A minibinder against Olsenella acylphosphatase

The target is an acylphosphatase from Olsenella.

Target sequence: MFCFRRKDTESGDAPESLRRLRLRFRGEVQGVGFRWTSRIVADKTGCTGWVRNDSDGTVAMELQGTNDQISRWFGGLSSSYVRYPIDYRIDEKVEIDPVSDERGFEVRFC

Starting binder sequence: MKKLSIEELKELAEKDIEKASPYFYAALKEAADKGDKEALFEIYSVYILAYLKKYSNDEADKLTEEIHKELGLSDEEQLELFAVLMYAAKLQ

Backbone model:
Amino acid sequence: MFCFRRKDTESGDAPESLRRLRLRFRGEVQGVGFRWTSRIVADKTGCTGWVRNDSDGTVAMELQGTNDQISRWFGGLSSSYVRYPIDYRIDEKVEIDPVSDERGFEVRFC
Amino acid sequence: MKKLSIEELKELAEKDIEKASPYFYAALKEAADKGDKEALFEIYSVYILAYLKKYSNDEADKLTEEIHKELGLSDEEQLELFAVLMYAAKLQ
Repeated sequence: MFCFRRKDTESGDAPESLRRLRLRFRGEVQGVGFRWTSRIVADKTGCTGWVRNDSDGTVAMELQGTNDQISRWFGGLSSSYVRYPIDYRIDEKVEIDPVSDERGFEVRFC
Repeated sequence: MKKLSIEELKELAEKDIEKASPYFYAALKEAADKGDKEALFEIYSVYILAYLKKYSNDEADKLTEEIHKELGLSDEEQLELFAVLMYAAKLQ
């Protein structure tokens, strides 16, 4: 019987088709740990990709996972702010082609 | 090293953030060791927001990571401090 490993310790692929989103976040999102929050939640949910501060004050991201993984990532992000409400919005949310054999979620610097 | 009040930390940070750094770390560690979350959140937010007045967003984000590592924070503790920081930054 073949089983997939849990995403937080896995190096293998998930059985469901991967989706990849290009995202842009605007608001008070730079210099306040947003990229690290994104990575912690991505690692917990099994999403891969990267996140970067851009010079216009926004945060750019590519987020990859199954539908369930991505849904849990957005849920995990939003639950981080229930106690301390913040004001950000998603200016861009576009589906793009998945990346093969991507592992982990990377915080990038300018 | 003399223990500084939050007001003294703010004043020193405005004057010389690099000189203030070891005092912030001492205050953060004491608050964390005592389980004093209110003090921890206030000292943390004051430090990062003061740092942002002088350094880039990338440098401030790296400082958050260094502090979290120094304090040995769990994922949940890190998420909580980031949320507090983002909220504090929203209020200026």

Every structure and outcome here reflects how a prediction sees the interface, and none comes from an experiment.

1. D61Y, in helix 4 of the binder, lowers predicted affinity. Asp61 hydrogen-bonds to the backbone of the target's Gly31, Val32 and Gly33 and forms a salt bridge with its Arg35. A small carboxylate suits such a place, where loop amides lie beside a positive charge. Tyrosine still lies against the loop and the target's Trp36, but of those polar links it keeps only the one to Val32. The binder also shifts, and its Asn57 lets go of the target's Gln30. The starting sequence remains the working design.

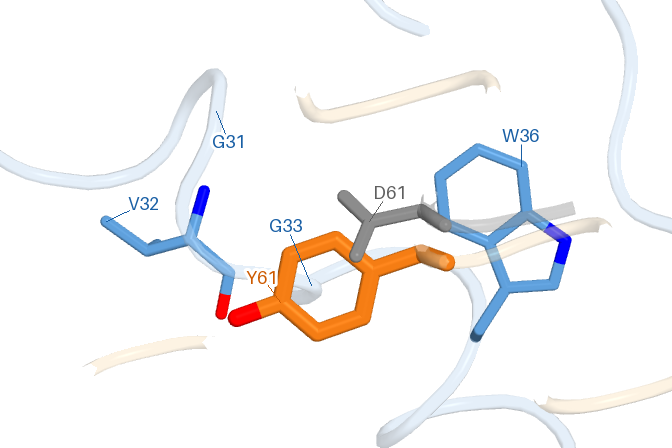
D61Y beside target Gly31, Val32, Gly33 and Trp36, with the old binder laid onto the new pose, the old side chain in gray, the new one in orange and target residues in blue. Each close-up shows one of several predicted models, with close polar atoms joined by dashes; a bond that most other predictions lack is treated as absent in the text.

2. With A83Y, in helix 5, predicted binding is greatly reduced. The methyl group of Ala83 sits against the target's Tyr81 and Tyr84. The variant cannot be placed reliably on the target, so there are no new contacts to read, but a likely explanation is that another ring has no room beside those two. Alanine stays.

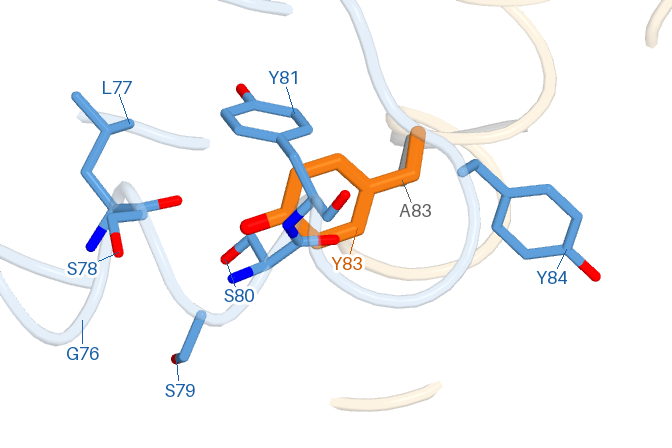
A83Y, with the variant laid onto the earlier design's pose, near target residues including Ser80, Tyr81 and Tyr84.

3. V84T, one position along helix 5, gives a poorer predicted binder. Threonine has nearly the shape of valine and still touches the target's Tyr84, but it trades a methyl for a hydroxyl, probably a less suitable neighbor for an aromatic ring. Farther off, the binder's Asp61 loses its hydrogen bonds to the target backbone at Gly31 and Val32, so the cost may not be purely local. The substitution is dropped.

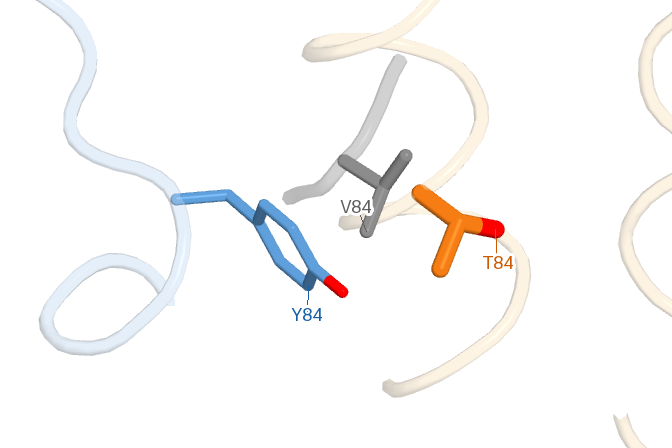
V84T on the binder, next to the target's Tyr84.

4. A83I comes out far behind in the prediction. Where alanine fits against the target's Tyr81 and Tyr84, isoleucine leaves the binder without a dependable binding position. Hydrophobic character would ordinarily suit those rings, so the trouble is more plausibly the branched bulk close to the helix backbone. The working design is unchanged.

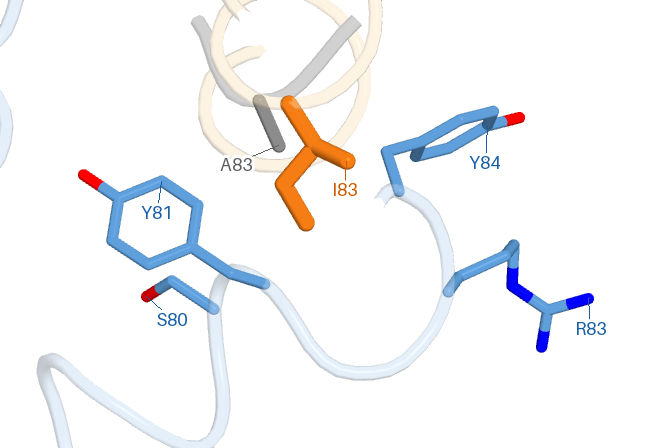
A83I, with the variant superposed on the earlier design's pose, among target Ser80, Tyr81, Arg83 and Tyr84.

5. Predicted affinity falls steeply with A83M. Methionine is unbranched and flexible, yet it too yields no trustworthy complex. An aromatic, a branched and a flexible side chain have now fared alike, which suggests that size is the problem: helix 5 seems to pass too close to the target's Tyr81 and Tyr84 to admit any of them. The binder keeps Ala83.

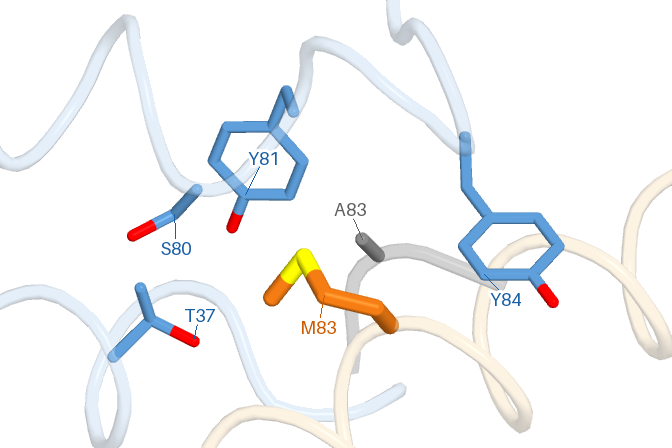
A83M with target Thr37, Ser80, Tyr81 and Tyr84.

6. D61T, back in helix 4, is predicted to bind far worse, and the model finds no convincing placement for it. Threonine can form hydrogen bonds, but it is neutral and has less reach than aspartate. Together with the tyrosine result, this suggests that the position depends on a carboxylate able to engage the target's Gly31 to Gly33 backbone and its Arg35 at once. Asp61 is retained.

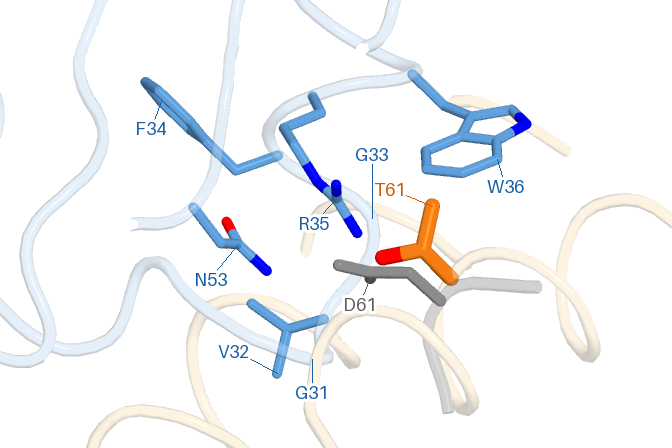
D61T, with the variant laid onto the earlier design's pose, beside target Gly31 through Trp36 and Asn53.

7. N57D, a turn earlier in helix 4, reduces predicted binding. Asn57 hydrogen-bonds to the target's Gln30 and rests against it and Gly31, whereas aspartate only grazes the target's Val32 and Arg35. The binder's Asp58 and Asp61 also lose hydrogen bonds to target Asn53 and Gly31, respectively. Binder Leu52 moves its contact from target Gly31 to Val32, and binder Lys90 gains a salt bridge with target Glu28, without making up the difference. Losing the amide's hydrogen-bond donor, or adding an acid beside two others, could be responsible. Asparagine stays.

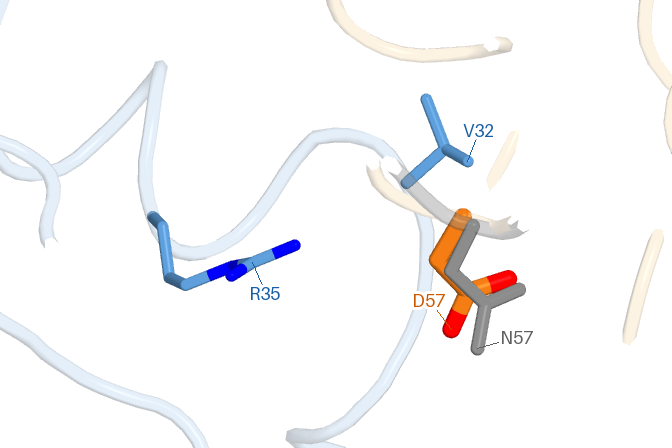
N57D, with the old binder laid onto the new pose, near target Val32 and Arg35.

8. N57M makes a much poorer predicted binder, one whose position on the target is uncertain. Methionine is longer than asparagine and has no amide to offer the target's Gln30. Since both an acid and a hydrophobe lose ground here, a compact, neutral, polar side chain appears to suit this edge of the target loop. The working design keeps Asn57.

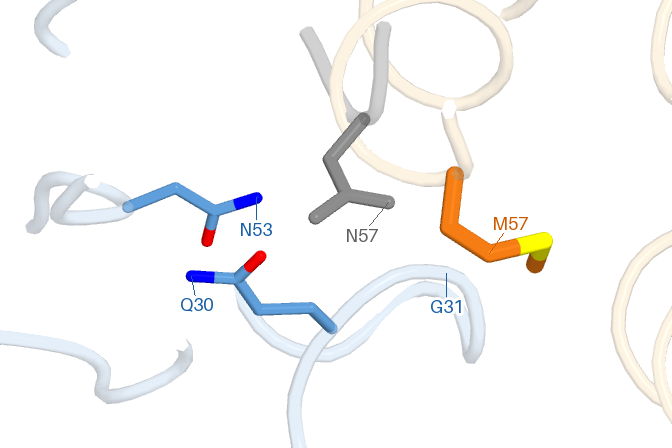
N57M alongside target Gln30, Gly31 and Asn53.

9. F41L, in helix 3, leaves predicted binding essentially unchanged. Phenylalanine and leucine each just brush the target's Tyr84, so the ring apparently adds little to the interface. The hydrogen bond from binder Asp61 to target Gly31 disappears at no evident cost, a hint that this particular bond is dispensable. The substitution is not carried forward.

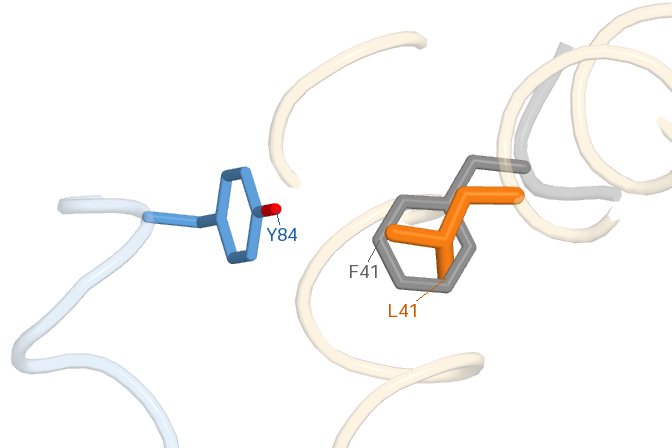
F41L and the target's Tyr84.

10. With E80A, in helix 5, predicted affinity falls sharply. Glu80 has no consistent partner on the target in the working design, yet without it the complex is no longer predicted with any assurance. The contacts at this step do not explain the loss, though a longer-range electrostatic role is possible. Glutamate is kept.

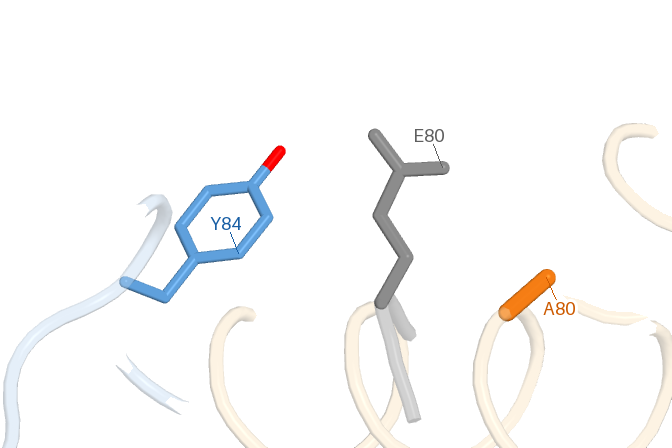
E80A shown with the target's Tyr84.

11. S45V, in helix 3, comes out ahead in the prediction. Neither serine nor valine makes a lasting contact with the target, so the interface offers no direct explanation. A small hydrophobic side chain may improve the binder's own packing and steady the helices that do meet the target, but that is conjecture. Val45 enters the working design.

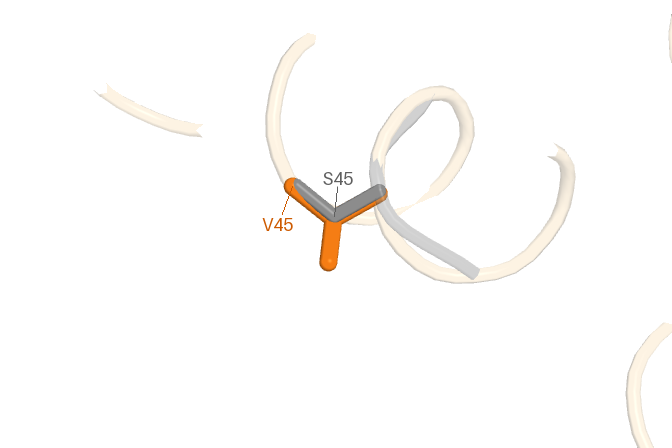
S45V in the binder, with no target residue near enough to draw.

12. Predicted binding is improved by M86A, in helix 5. Met86 reaches into a hydrophobic group of target residues: Val29, Val32, Phe34, Tyr81 and Ile86. Alanine retains only the contacts with Val32 and Ile86, and the binder's Ala60 also leaves the target's Gly31. Touching more of the target is evidently not always an advantage. The long methionine may have been crowded, while alanine, which favors a helix, may let the surfaces settle with less strain. The working design now carries S45V and M86A.

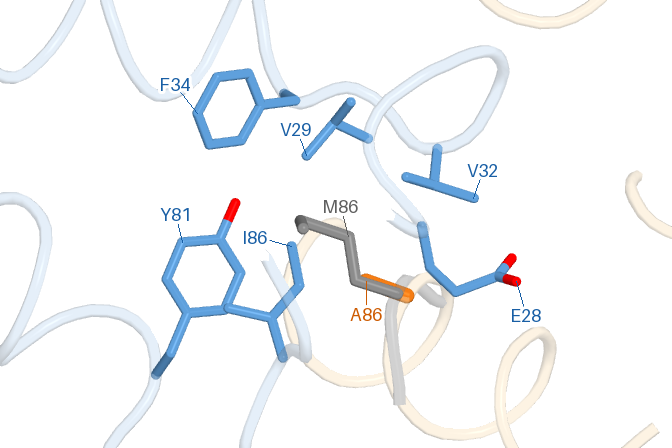
M86A among target Glu28, Val29, Val32, Phe34, Tyr81 and Ile86.

13. Y25M, in helix 2, is predicted to bind worse. Neither side chain engages the target consistently, so the contacts give no reason for the drop. The tyrosine ring may help support the binder's fold, and it stays in place.

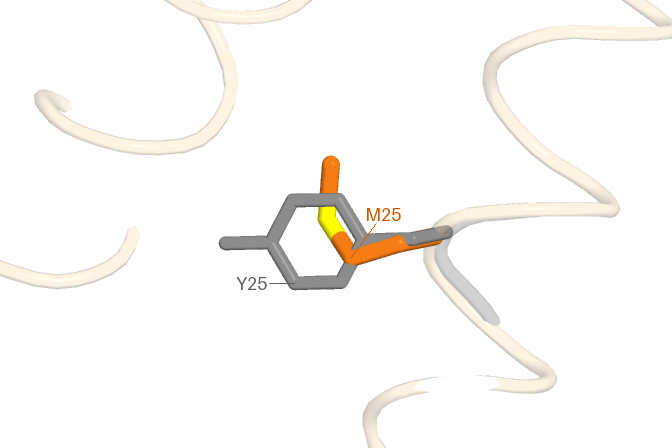
Y25M in the binder, with no target residue within drawing distance.

14. With E65R, in helix 4, predicted affinity rises substantially. Glu65 lies against the target's Trp36, hydrogen-bonds to it and forms a salt bridge with the target's Arg39. Arginine stays against Trp36 but gives up both polar links and brings a positive charge close to Arg39, so charge pairing alone would suggest the opposite result. Elsewhere, binder Asp58 gains a hydrogen bond to the backbone of target Cys110. Binder Asp61 gains one from its own backbone to Trp36, while losing its bond to target Gly31 and its packing against Arg35 and Trp36. A favorable interaction between the guanidinium group and the indole ring, or a better seating of helix 4, may outweigh the repulsion. E65R joins the working design.

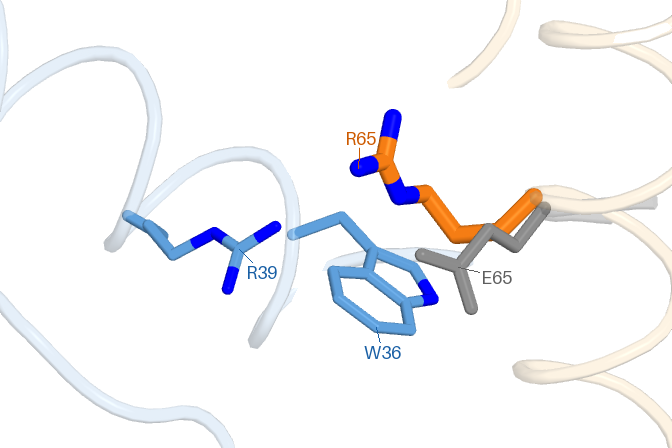
E65R beside target Trp36 and Arg39.

15. V84I, in helix 5, comes out about level in the prediction. Isoleucine meets the target's Tyr84 as valine does, and its extra carbon brings no apparent benefit. Set beside the threonine result, this suggests that being nonpolar matters more here than a small difference in size. Valine remains.

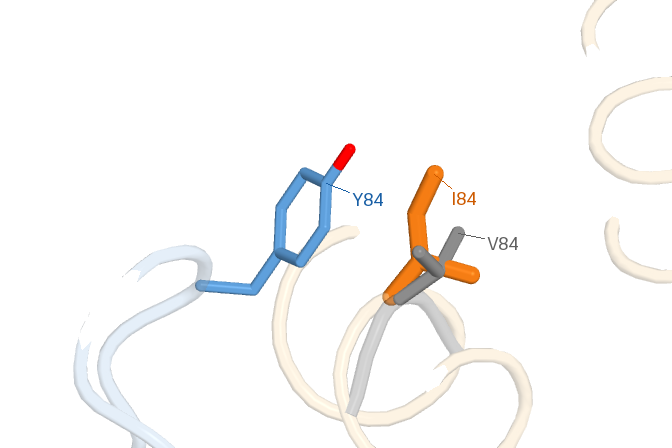
V84I on the binder, against the target's Tyr84.

16. L52Y, in helix 3, greatly reduces predicted binding. Both leucine and tyrosine make only glancing contact with the target's Gly31, which does not account for so large an effect. The bigger, more polar ring might disturb the binder's packing near the target loop. Leu52 is retained.

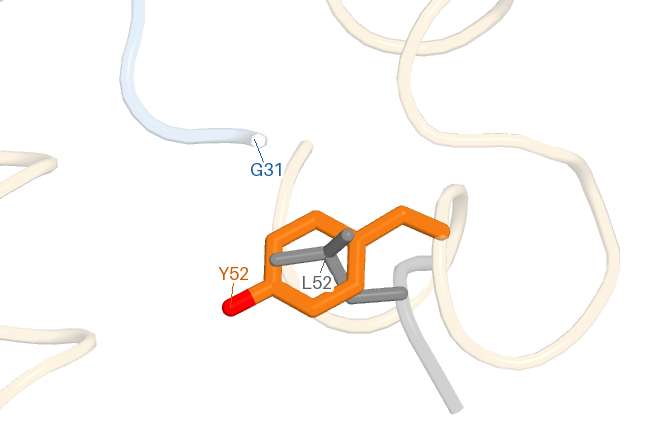
L52Y near the target's Gly31.

17. I48D, also in helix 3, yields a far poorer predicted binder. Ile48 only skims the target's Gly31, and aspartate makes no regular contact at all. So marginal a contact is unlikely to explain the drop, and a charge placed in the binder's hydrophobic packing seems the likelier cause. The substitution is left out.

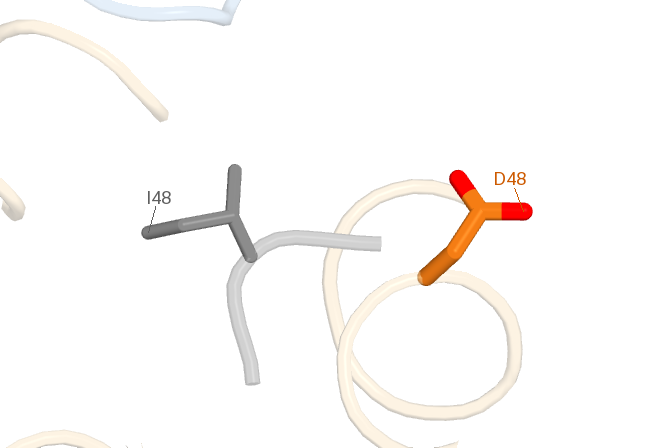
I48D, with the old binder laid onto the new pose and no target residue close enough to show.

The best design of the run carries S45V, M86A and E65R. It is predicted to bind far better than the starting design, and its interface is modelled with confidence.

Final binder sequence: MKKLSIEELKELAEKDIEKASPYFYAALKEAADKGDKEALFEIYVVYILAYLKKYSNDEADKLTREIHKELGLSDEEQLELFAVLAYAAKLQ

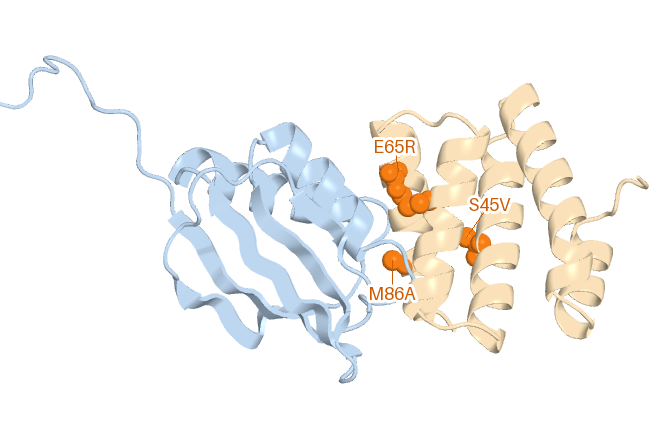
The whole final complex, with the target in pale blue, the binder in pale orange and the side chains that differ from the start as orange spheres.

The predictions favor a binder that meets this target with two chemically different helices. Helix 4 supplies most of the polar recognition. It does best with aspartate at 61, bonded to the target's Val32 and Gly33 backbone and paired with Arg35, and with a neutral amide at 57 for the target's Gln30. At 65, arginine against the target's Trp36 is strongly preferred to glutamate, despite the nearby Arg39. Binder Asp58 engages target Arg35, Asn53, Phe109 and Cys110, though no step tests its importance.

Helix 5 supplies a mostly hydrophobic face, where the predictions favor alanine at 83 against the target's Tyr81 and Tyr84, alanine over methionine at 86, and valine or isoleucine at 84. The binder's Leu79, Phe82, Leu85 and Tyr87, all untested, complete that face. At its edge, binder Glu76 pairs with target Lys44, and in the final model binder Glu80 pairs with target Arg83, which may be why removing that acid costs so much.

Behind the interface, the predictions favor valine at 45 and keeping Tyr25, Ile48 and Leu52, probably for the sake of the binder's fold. The changes they disfavor most are bulk at 83, tyrosine at 52, an acid at 48, loss of the acid at 80, and replacement of the short polar side chains at 57 and 61 that meet the target's loop.